The surface this nanobody covers is a patch of strands and neighboring loops on a DUF5348 domain-containing protein from Oscillibacter.

The target sequence, which may be one domain of that protein, is: MREGILIPDMQSGRADIHFSSDDCYGGLHCGTTMDIWLNEQWVPTRIEMDSRGWFLVGVQIETLWGQRVRIRW

The starting nanobody is: QVQLVESGGGSVQAGGSLRLSCAASGSSYIILAMGWYRQAPGKQRELVAAIFNEDITYYADFVKGRFTISRDNAKNTVYLQMNSLKPEDTAVYYCKALAVSKSNLNPLDGYWGQGTQVTVSS

This is the structural model for those sequences.
């Protein structure tokens, strides 16, 4: 698994993960699973999109943007 | 609604430098990311550089090493320091921002500036 930061992609407006320097996941799709770092532990989640925008399933957060995540890459 | 105002464009000789600025205004929004695109005549608009927050940066391969993007979140202003300019850098440079409403942090909206001309002569 590889750690990164959840960011909005400037070109597409899709969610993406910044790993380092010029290295990104390359645009997330609905149903992509990952872990989010919450309360000093990795919590499994899934990214989805609906009419309200991008969100992480089953977690209590104010915003997904800037959150520390890890994904099977 | 977010408004973007670019400045700092102009004409320089090859090897010269320019610093572009883009100030964002909009009281009901949080600006998540800002960046610069460019479009030369007859070409598609292309991403030059982007910044999320103040420290996560992206550069297109053609400008890596010559340009530096930076951002002052307190001023909602993004900068593009352009060094070692080449004639092929001649284009209209556009600022773009991605923002969310303070009242609803889900919808991600994109906003464009009007563009500023950069002309590099040999």
């Amino acid at each position: 698994m590889r750690e990164g930061i959840l960011i909005p992609d400037m070109q597409s407006g899709r969610a993406d993960i910044h790993f380092s320097s010029d290295d990104c996941y390359g645009g997330l799709h609905c149903g992509t699973t990952m872990d989010i770092w919450l309360n000093e532990q990795w919590v499994p989640t899934r990214i989805e999109m609906d009419s309200r925008g991008w969100f992480l399933v089953g977690v209590q957060i104010e915003t997904l943007w800037g959150q520390r995540v890890r994904i099977r890459w | 609604q977010v408004q973007l105002v670019e400045s700092g464009g102009g004409s320089v000789q090859a090897g010269g430098s320019l610093r572009l600025s883009c100030a964002a205004s909009g009281s009901s929004y949080i600006i998540l990311a800002m960046g610069w695109y460019r479009q030369a005549p007859g070409k598609q608009r292309e991403l030059v550089a982007a910044i999320f927050n103040e420290d996560i940066t992206y550069y297109a391969d053609f400008v890596k090493g010559r340009f530096t993007i930076s951002r002052d979140n307190a001023k909602n202003t993004v900068y593009l320091q352009m060094n070692s300019l080449k004639p092929e850098d001649t284009a209209v440079y556009y600022c773009k921002a991605l923002a969310v409403s303070k009242s609803n942090l889900n919808p991600l909206d994109g906003y464009w500036g009007q563009g500023t001309q950069v002309t590099v002569s040999s």

All the structures and binding outcomes here are computer predictions, not measurements. Residues are numbered sequentially along each chain, without an antibody numbering scheme.

At the start, binder residues Y37, A50, K96 and L98 surround the target's M10, with the framework residues Y37 and L47 against target Q11. Binder L32, F52, L98 and L108 between them cover target P8 and W65, while binder I56 lies on target I5 and H18. Each design mutates the best design so far, initially this one.

The first design has K to R at position 96 and L to R at position 108, both in CDR3. K96 rests against target M10 and hydrogen bonds to its backbone, and L108 lies on target P8 and W65. If we introduce both arginines, the prediction is much looser binding. No reliable complex emerges, so there are no new contacts to inspect. A charge may be unwelcome on the proline and tryptophan rings, though either mutation could be responsible. Neither is kept.

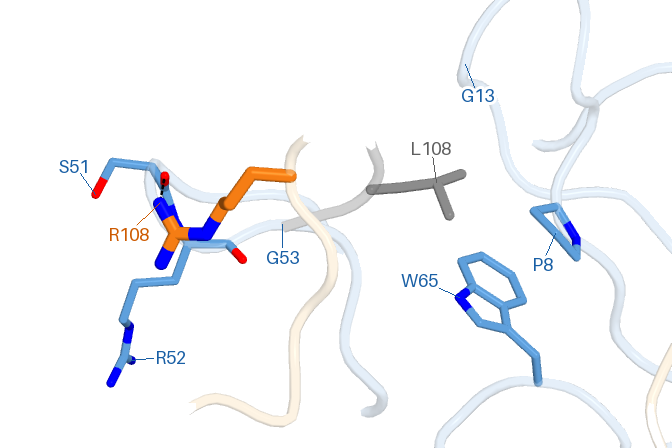
L to R at position 108 near target P8 and W65, with the old side chain gray, the new one orange and target residues blue. In every panel, a dashed line is a polar contact in that particular model; the text goes by what most predictions agree on, which may be fewer bonds.

Next come T to S at position 57, in CDR2, and L to K at position 98, in CDR3. T57 only grazes target S21, whereas L98 sits against target P8 and M10. The pair greatly weakens predicted binding and is dropped. The binder's placement is uncertain, but a charged amine between two nonpolar side chains is a plausible cause.

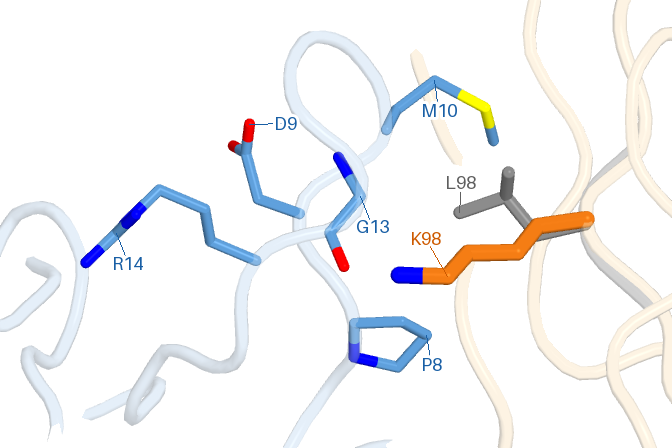
L to K at position 98, overlaid on the earlier pose beside target P8, D9 and M10.

Now take A to Y at position 33, in CDR1, with N to R at position 106, in CDR3. Both original residues make marginal contact, A33 with target M10 and N106 with target R52 and W54. These mutations sharply weaken computed binding to the target and are discarded. With no dependable structure, we can only suspect that one of the larger side chains lacks room.

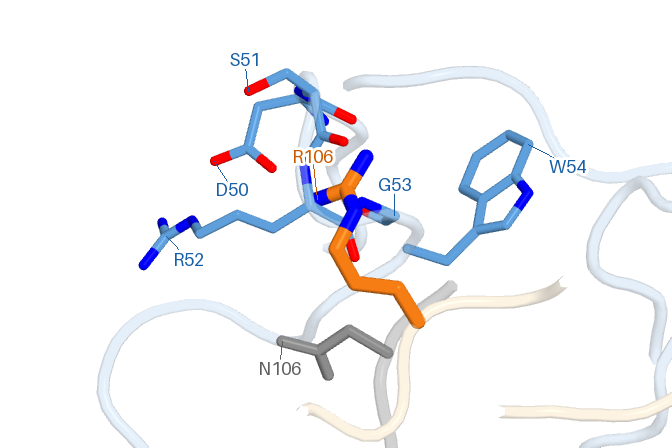
N to R at position 106, overlaid on the earlier pose near target R52 and W54.

Within CDR2, another design combines I to K at position 56 and Y to D at position 59. I56 covers I5 and H18 on the target's strands, and Y59 has no lasting contact. With these in place, the binder is predicted to fall far short of the best design so far, and it finds no clear pose. Lysine may be a poor substitute for a compact hydrophobic contact, or aspartate may unsettle the nanobody itself.

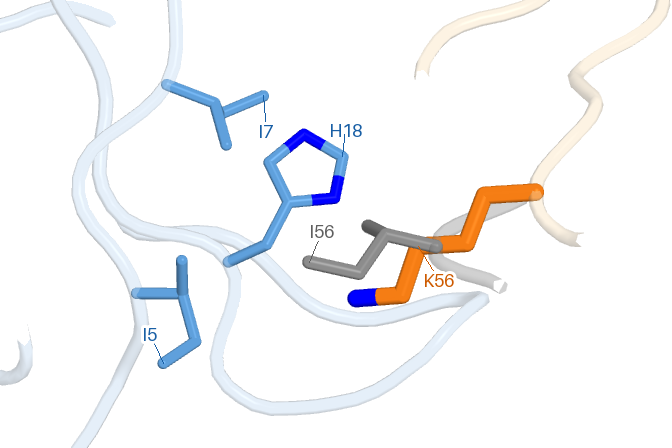
I to K at position 56, with target I5, I7 and H18.

Then we have F to L at position 52, in CDR2, and L to I at position 98. The F52 ring spans target I7, P8, W65 and G66, and L98 touches target P8 and M10. Should the binder carry this pair, its affinity is expected to fall steeply. The complex is poorly defined. Both mutations preserve hydrophobicity, which suggests that size or shape matters at one or both positions.

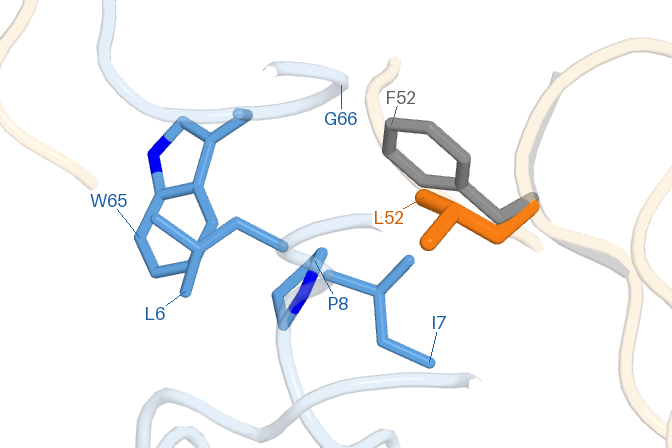
F to L at position 52, overlaid on the earlier pose near target I7, P8, W65 and G66.

Consider A to F at position 50, in CDR2, with K to I at position 96. Both original side chains touch target M10, and the lysine also bonds to its backbone. If we introduce these, we see far looser modelled binding. The geometry is unresolved, but isoleucine's side chain cannot supply that hydrogen bond, and phenylalanine could crowd the methionine.

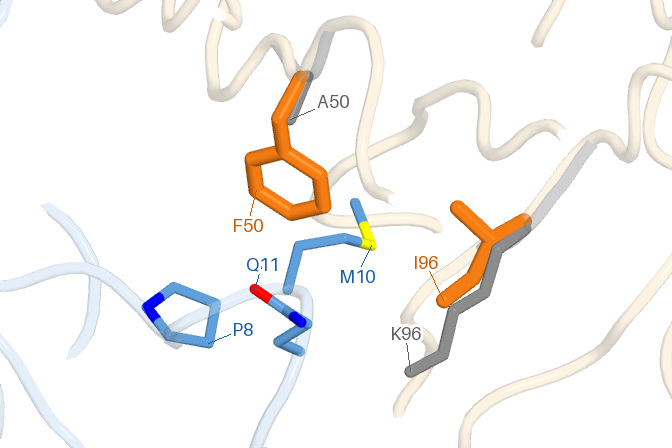
K to I at position 96 and A to F at position 50, overlaid on the earlier pose near target M10 and Q11.

Another CDR2 pair is I to Y at position 56 and Y to V at position 58. I56 lies on target I5 and H18, while Y58 makes no consistent contact. This weakens predicted binding severely, leaving no trustworthy pose. Tyrosine may be too large for the isoleucine's spot, though the valine cannot be ruled out.

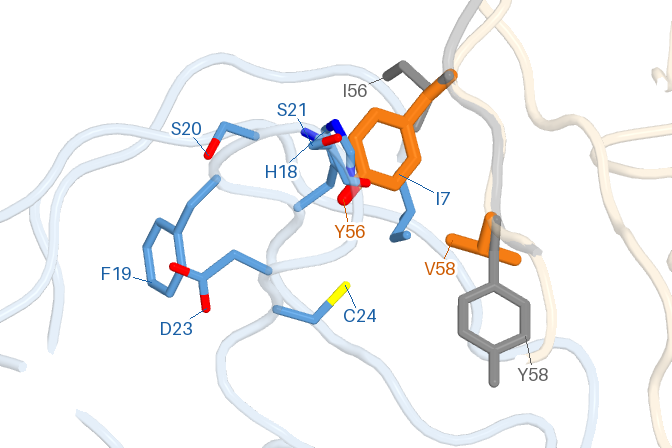
I to Y at position 56 and Y to V at position 58, overlaid on the earlier pose near target I7, H18 and S21.

In CDR1, take L to W at position 32 and A to F at position 33. L32 leans on target W65, and A33 just reaches target M10. Together they greatly weaken computed binding to the target. There is no settled complex to examine, but two added aromatics may be more bulk than this space holds.

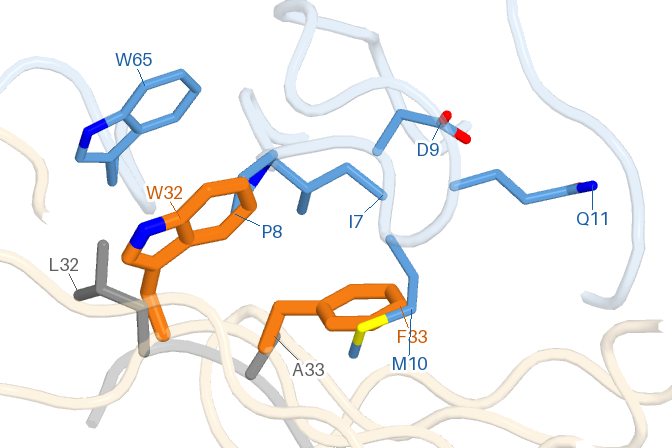
L to W at position 32 and A to F at position 33, overlaid on the earlier pose near target P8, M10 and W65.

The next design has G to T at position 35, in CDR1, and K to L at position 96. G35 skims target M10, whose backbone K96 bonds to. With both in place, the modelled binder badly underperforms the best design so far and has no definite placement. Every K96 replacement has now come with a large loss, hinting that the lysine matters, although none was made alone.

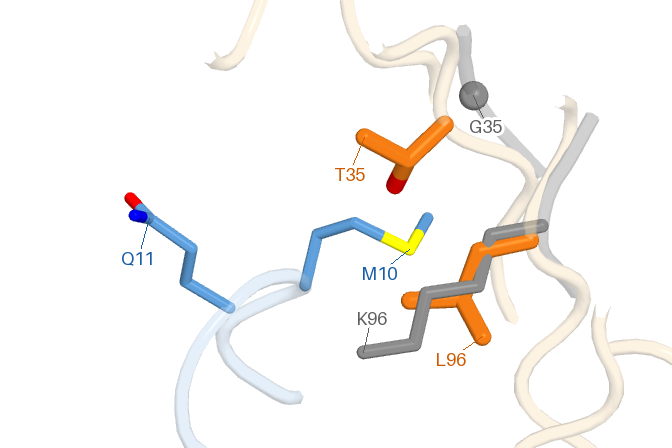
K to L at position 96 and G to T at position 35, overlaid on the earlier pose near target M10 and Q11.

Now consider F to V at position 52 and L to Y at position 108. Both old residues cover target P8 and W65, and F52 also reaches target I7 and G66. Should the binder carry these, its predicted affinity will fall, so they are not kept. V52 holds target I7 and P8 but loses W65 and G66. Y108 keeps the leucine's contacts, adds target G13, and hydrogen bonds to the backbone of target D9, G13 and R14. Binder Y37 and I56 also lose some packing, amid gains elsewhere. The smaller residue at 52 probably costs more than the tyrosine returns.

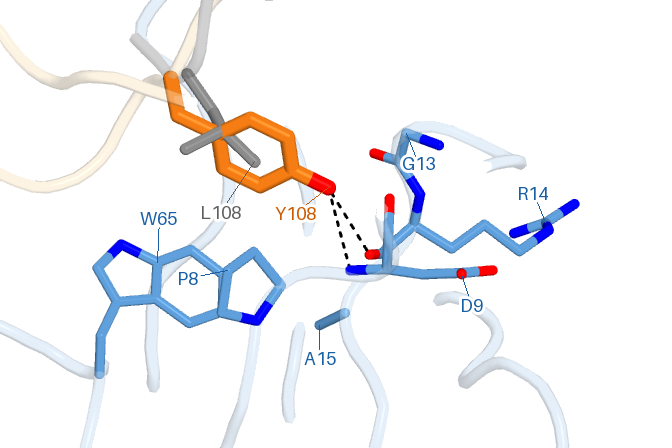
L to Y at position 108, with target P8, D9, G13, R14 and W65.

Still on the starting sequence, we have I to T at position 56 and L to T at position 108. I56 covers target I5 and H18, and L108 covers target P8 and W65. If we introduce both threonines, computed binding becomes much looser. The pose is unreliable, but small polar side chains would likely cover these patches poorly.

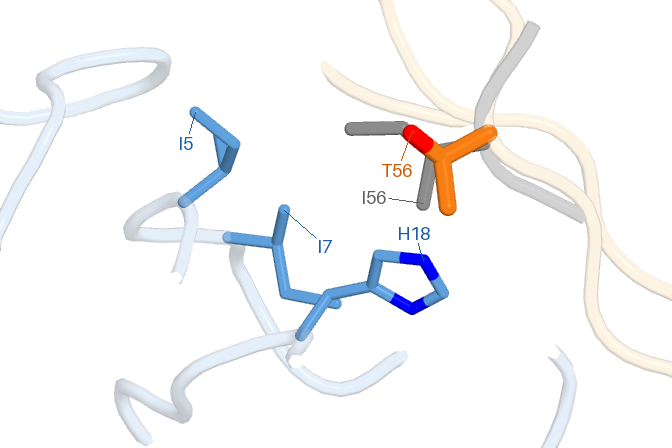
I to T at position 56, overlaid on the earlier pose near target I5, I7 and H18.

Next are A to V at position 33 and L to F at position 108. A33 hardly meets target M10, and L108 rests on target P8 and W65. This pair improves predicted binding and becomes the best design so far. V33 fits against target P8 and M10, while F108 keeps the leucine's contacts and extends to target G13 and R14. Binder L32 gains target P8, binder A50 loses target M10, and binder L105 trades target E62 for T63 and a hydrogen bond to W65. Fuller coverage around P8 is a likely reason, though neither mutation can be credited alone.

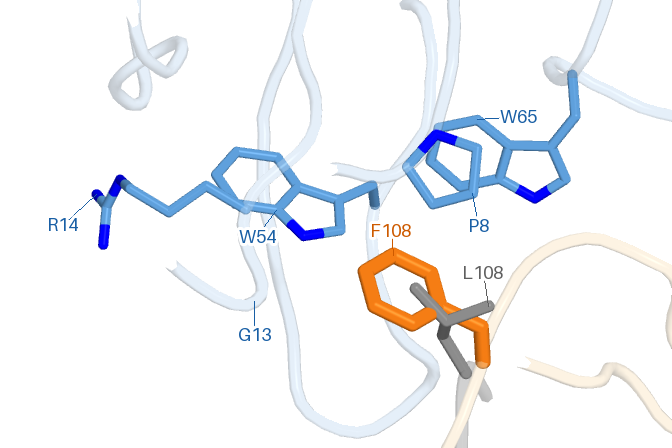
L to F at position 108, with target P8, G13, R14, W54 and W65.

On that background, take L to D at position 98 and F back to L at position 108. L98 touches target P8 and M10, and F108 spans target P8, G13, R14 and W65. These drastically weaken modelled binding to the target and are dropped. No convincing complex forms, perhaps because burying a carboxylate against proline and methionine is costly, on top of losing the ring.

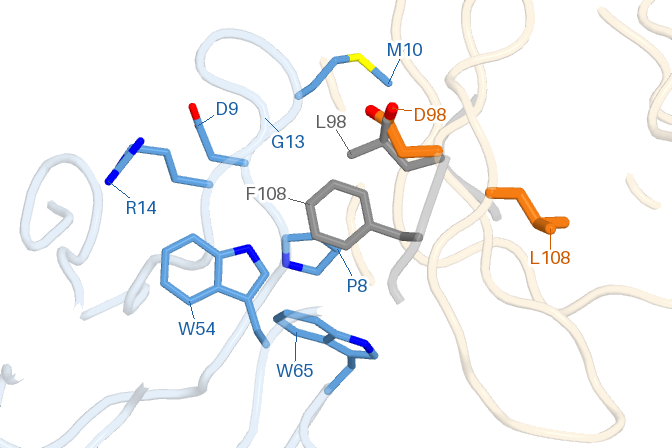
F to L at position 108 and L to D at position 98, overlaid on the earlier pose near target P8, M10 and W65.

Another design pairs N to L at position 106 with F to M at position 108. N106 now lies against target L64 and hydrogen bonds to its backbone, while its own backbone bonds to target W65. F108 covers the patch around target P8. With these in place, the binder is predicted to trail the best design so far by a wide margin. Its placement is unclear, but leucine lacks the amide and methionine the flat ring, and either loss could matter.

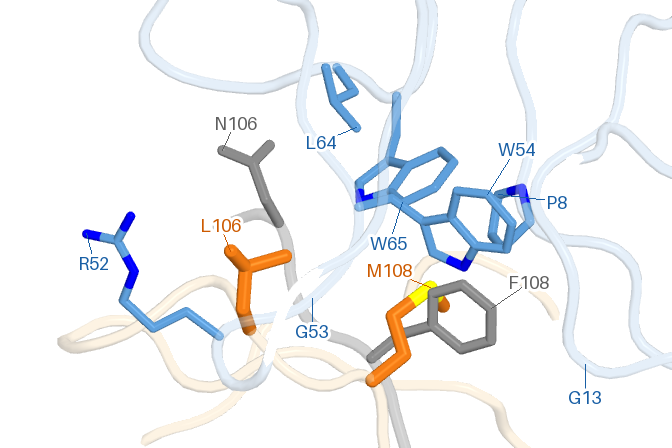
F to M at position 108 and N to L at position 106, overlaid on the earlier pose near target P8, W54, L64 and W65.

Also in CDR3 are P to K at position 107 and G to A at position 110. P107 touches target R52, and G110 has no persistent contact. Should the binder carry both, its affinity is expected to rise sharply, and they are carried forward. K107 lies along target R52 and G53 and hydrogen bonds to the backbone of target S51. Binder N104 and N106 gain bonds to the backbone of target R52 and W54 respectively, and F108 reaches W54, although bonds from the binder's backbone to target T63 and W65 are lost. Removing proline may let CDR3 settle against this loop. A110 makes no lasting contact but could influence CDR3's shape.

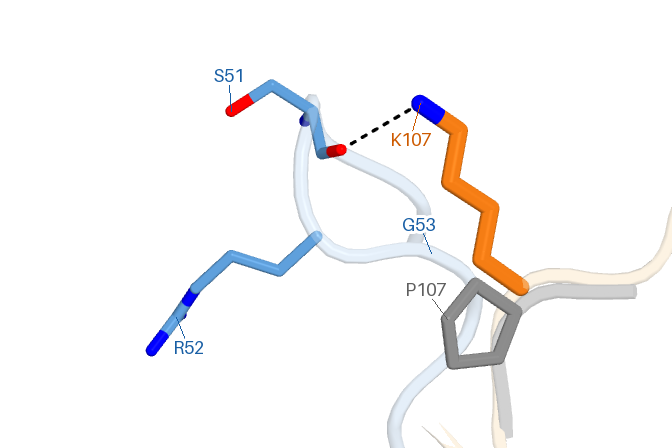
P to K at position 107, with target S51, R52 and G53.

From there, consider L to I at position 98 and F to L at position 108. L98 sits on target P8 and M10, and F108 on target P8, G13, R14, W54 and W65. If we introduce these, we see looser predicted binding, so neither stays. I98 keeps both contacts, but L108 misses target G13 and R14, and K107 slips off target R52. The leucine's shorter reach is a plausible cause, though isoleucine's branching may contribute.

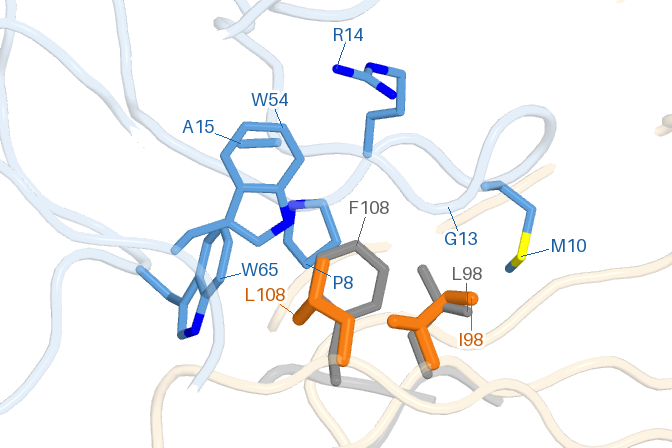
F to L at position 108 and L to I at position 98, with target P8, M10, G13, R14 and W65.

Now take Y to K at position 58, in CDR2, and N to Y at position 104, in CDR3. Y58 has no regular partner, and N104 hydrogen bonds to the backbone of target R52. The combination improves computed binding and is kept. K58 hydrogen bonds to target Q11, and Y104 rests against R52 in place of the old bond. Binder N106 also gains contact with target T63 and a bond to the backbone of target E62. The gain may come from the new polar contacts, the ring against arginine, or both.

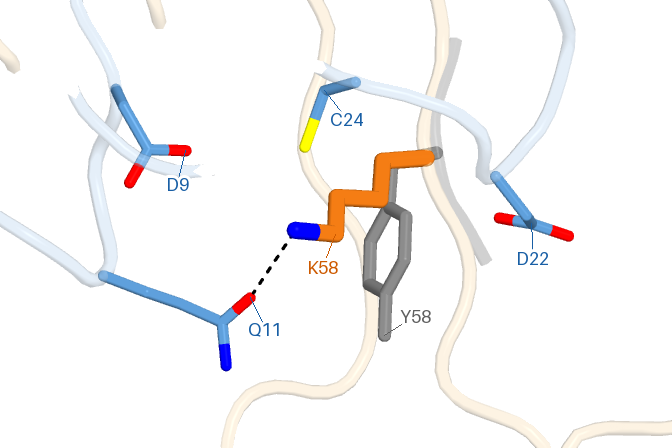
Y to K at position 58, with target D9, Q11, D22 and C24.

That design is the best overall and is predicted to bind far better than the start. It carries V33, K58, Y104, K107, F108 and A110.

Its sequence is: QVQLVESGGGSVQAGGSLRLSCAASGSSYIILVMGWYRQAPGKQRELVAAIFNEDITKYADFVKGRFTISRDNAKNTVYLQMNSLKPEDTAVYYCKALAVSKSYLNKFDAYWGQGTQVTVSS

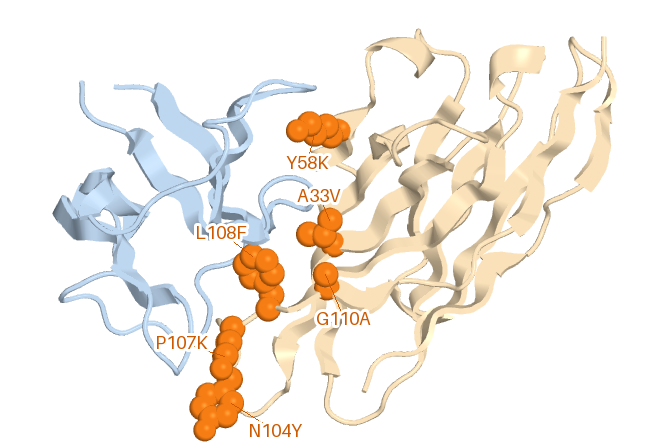
The whole final complex, with the target pale blue, the binder pale orange and side chains that differ from the start as orange spheres.

For this target, the predictions favor a closely fitted hydrophobic center over its P8, M10 and W65. On the binder, that means aromatic rings at 52 and 108, leucines at 32 and 98, a modest side chain such as valine at 33, and lysine at 96 to reach the backbone of target M10. Isoleucine at 56 covers target I5 and H18. Around the rim, they favor hydrogen bonding side chains, with asparagine at 106 and lysine at 107 reaching the backbone of the target's loops and lysine at 58 reaching target Q11, plus tyrosine at 104 against target R52.

Since the mutations all came in pairs, preferences at single positions are inferences. With that caveat, the predictions argue against charges at binder positions 56, 98 and 108, large aromatics at 32, 33 and 50, smaller side chains at 52 and 108, and replacing K96 or N106.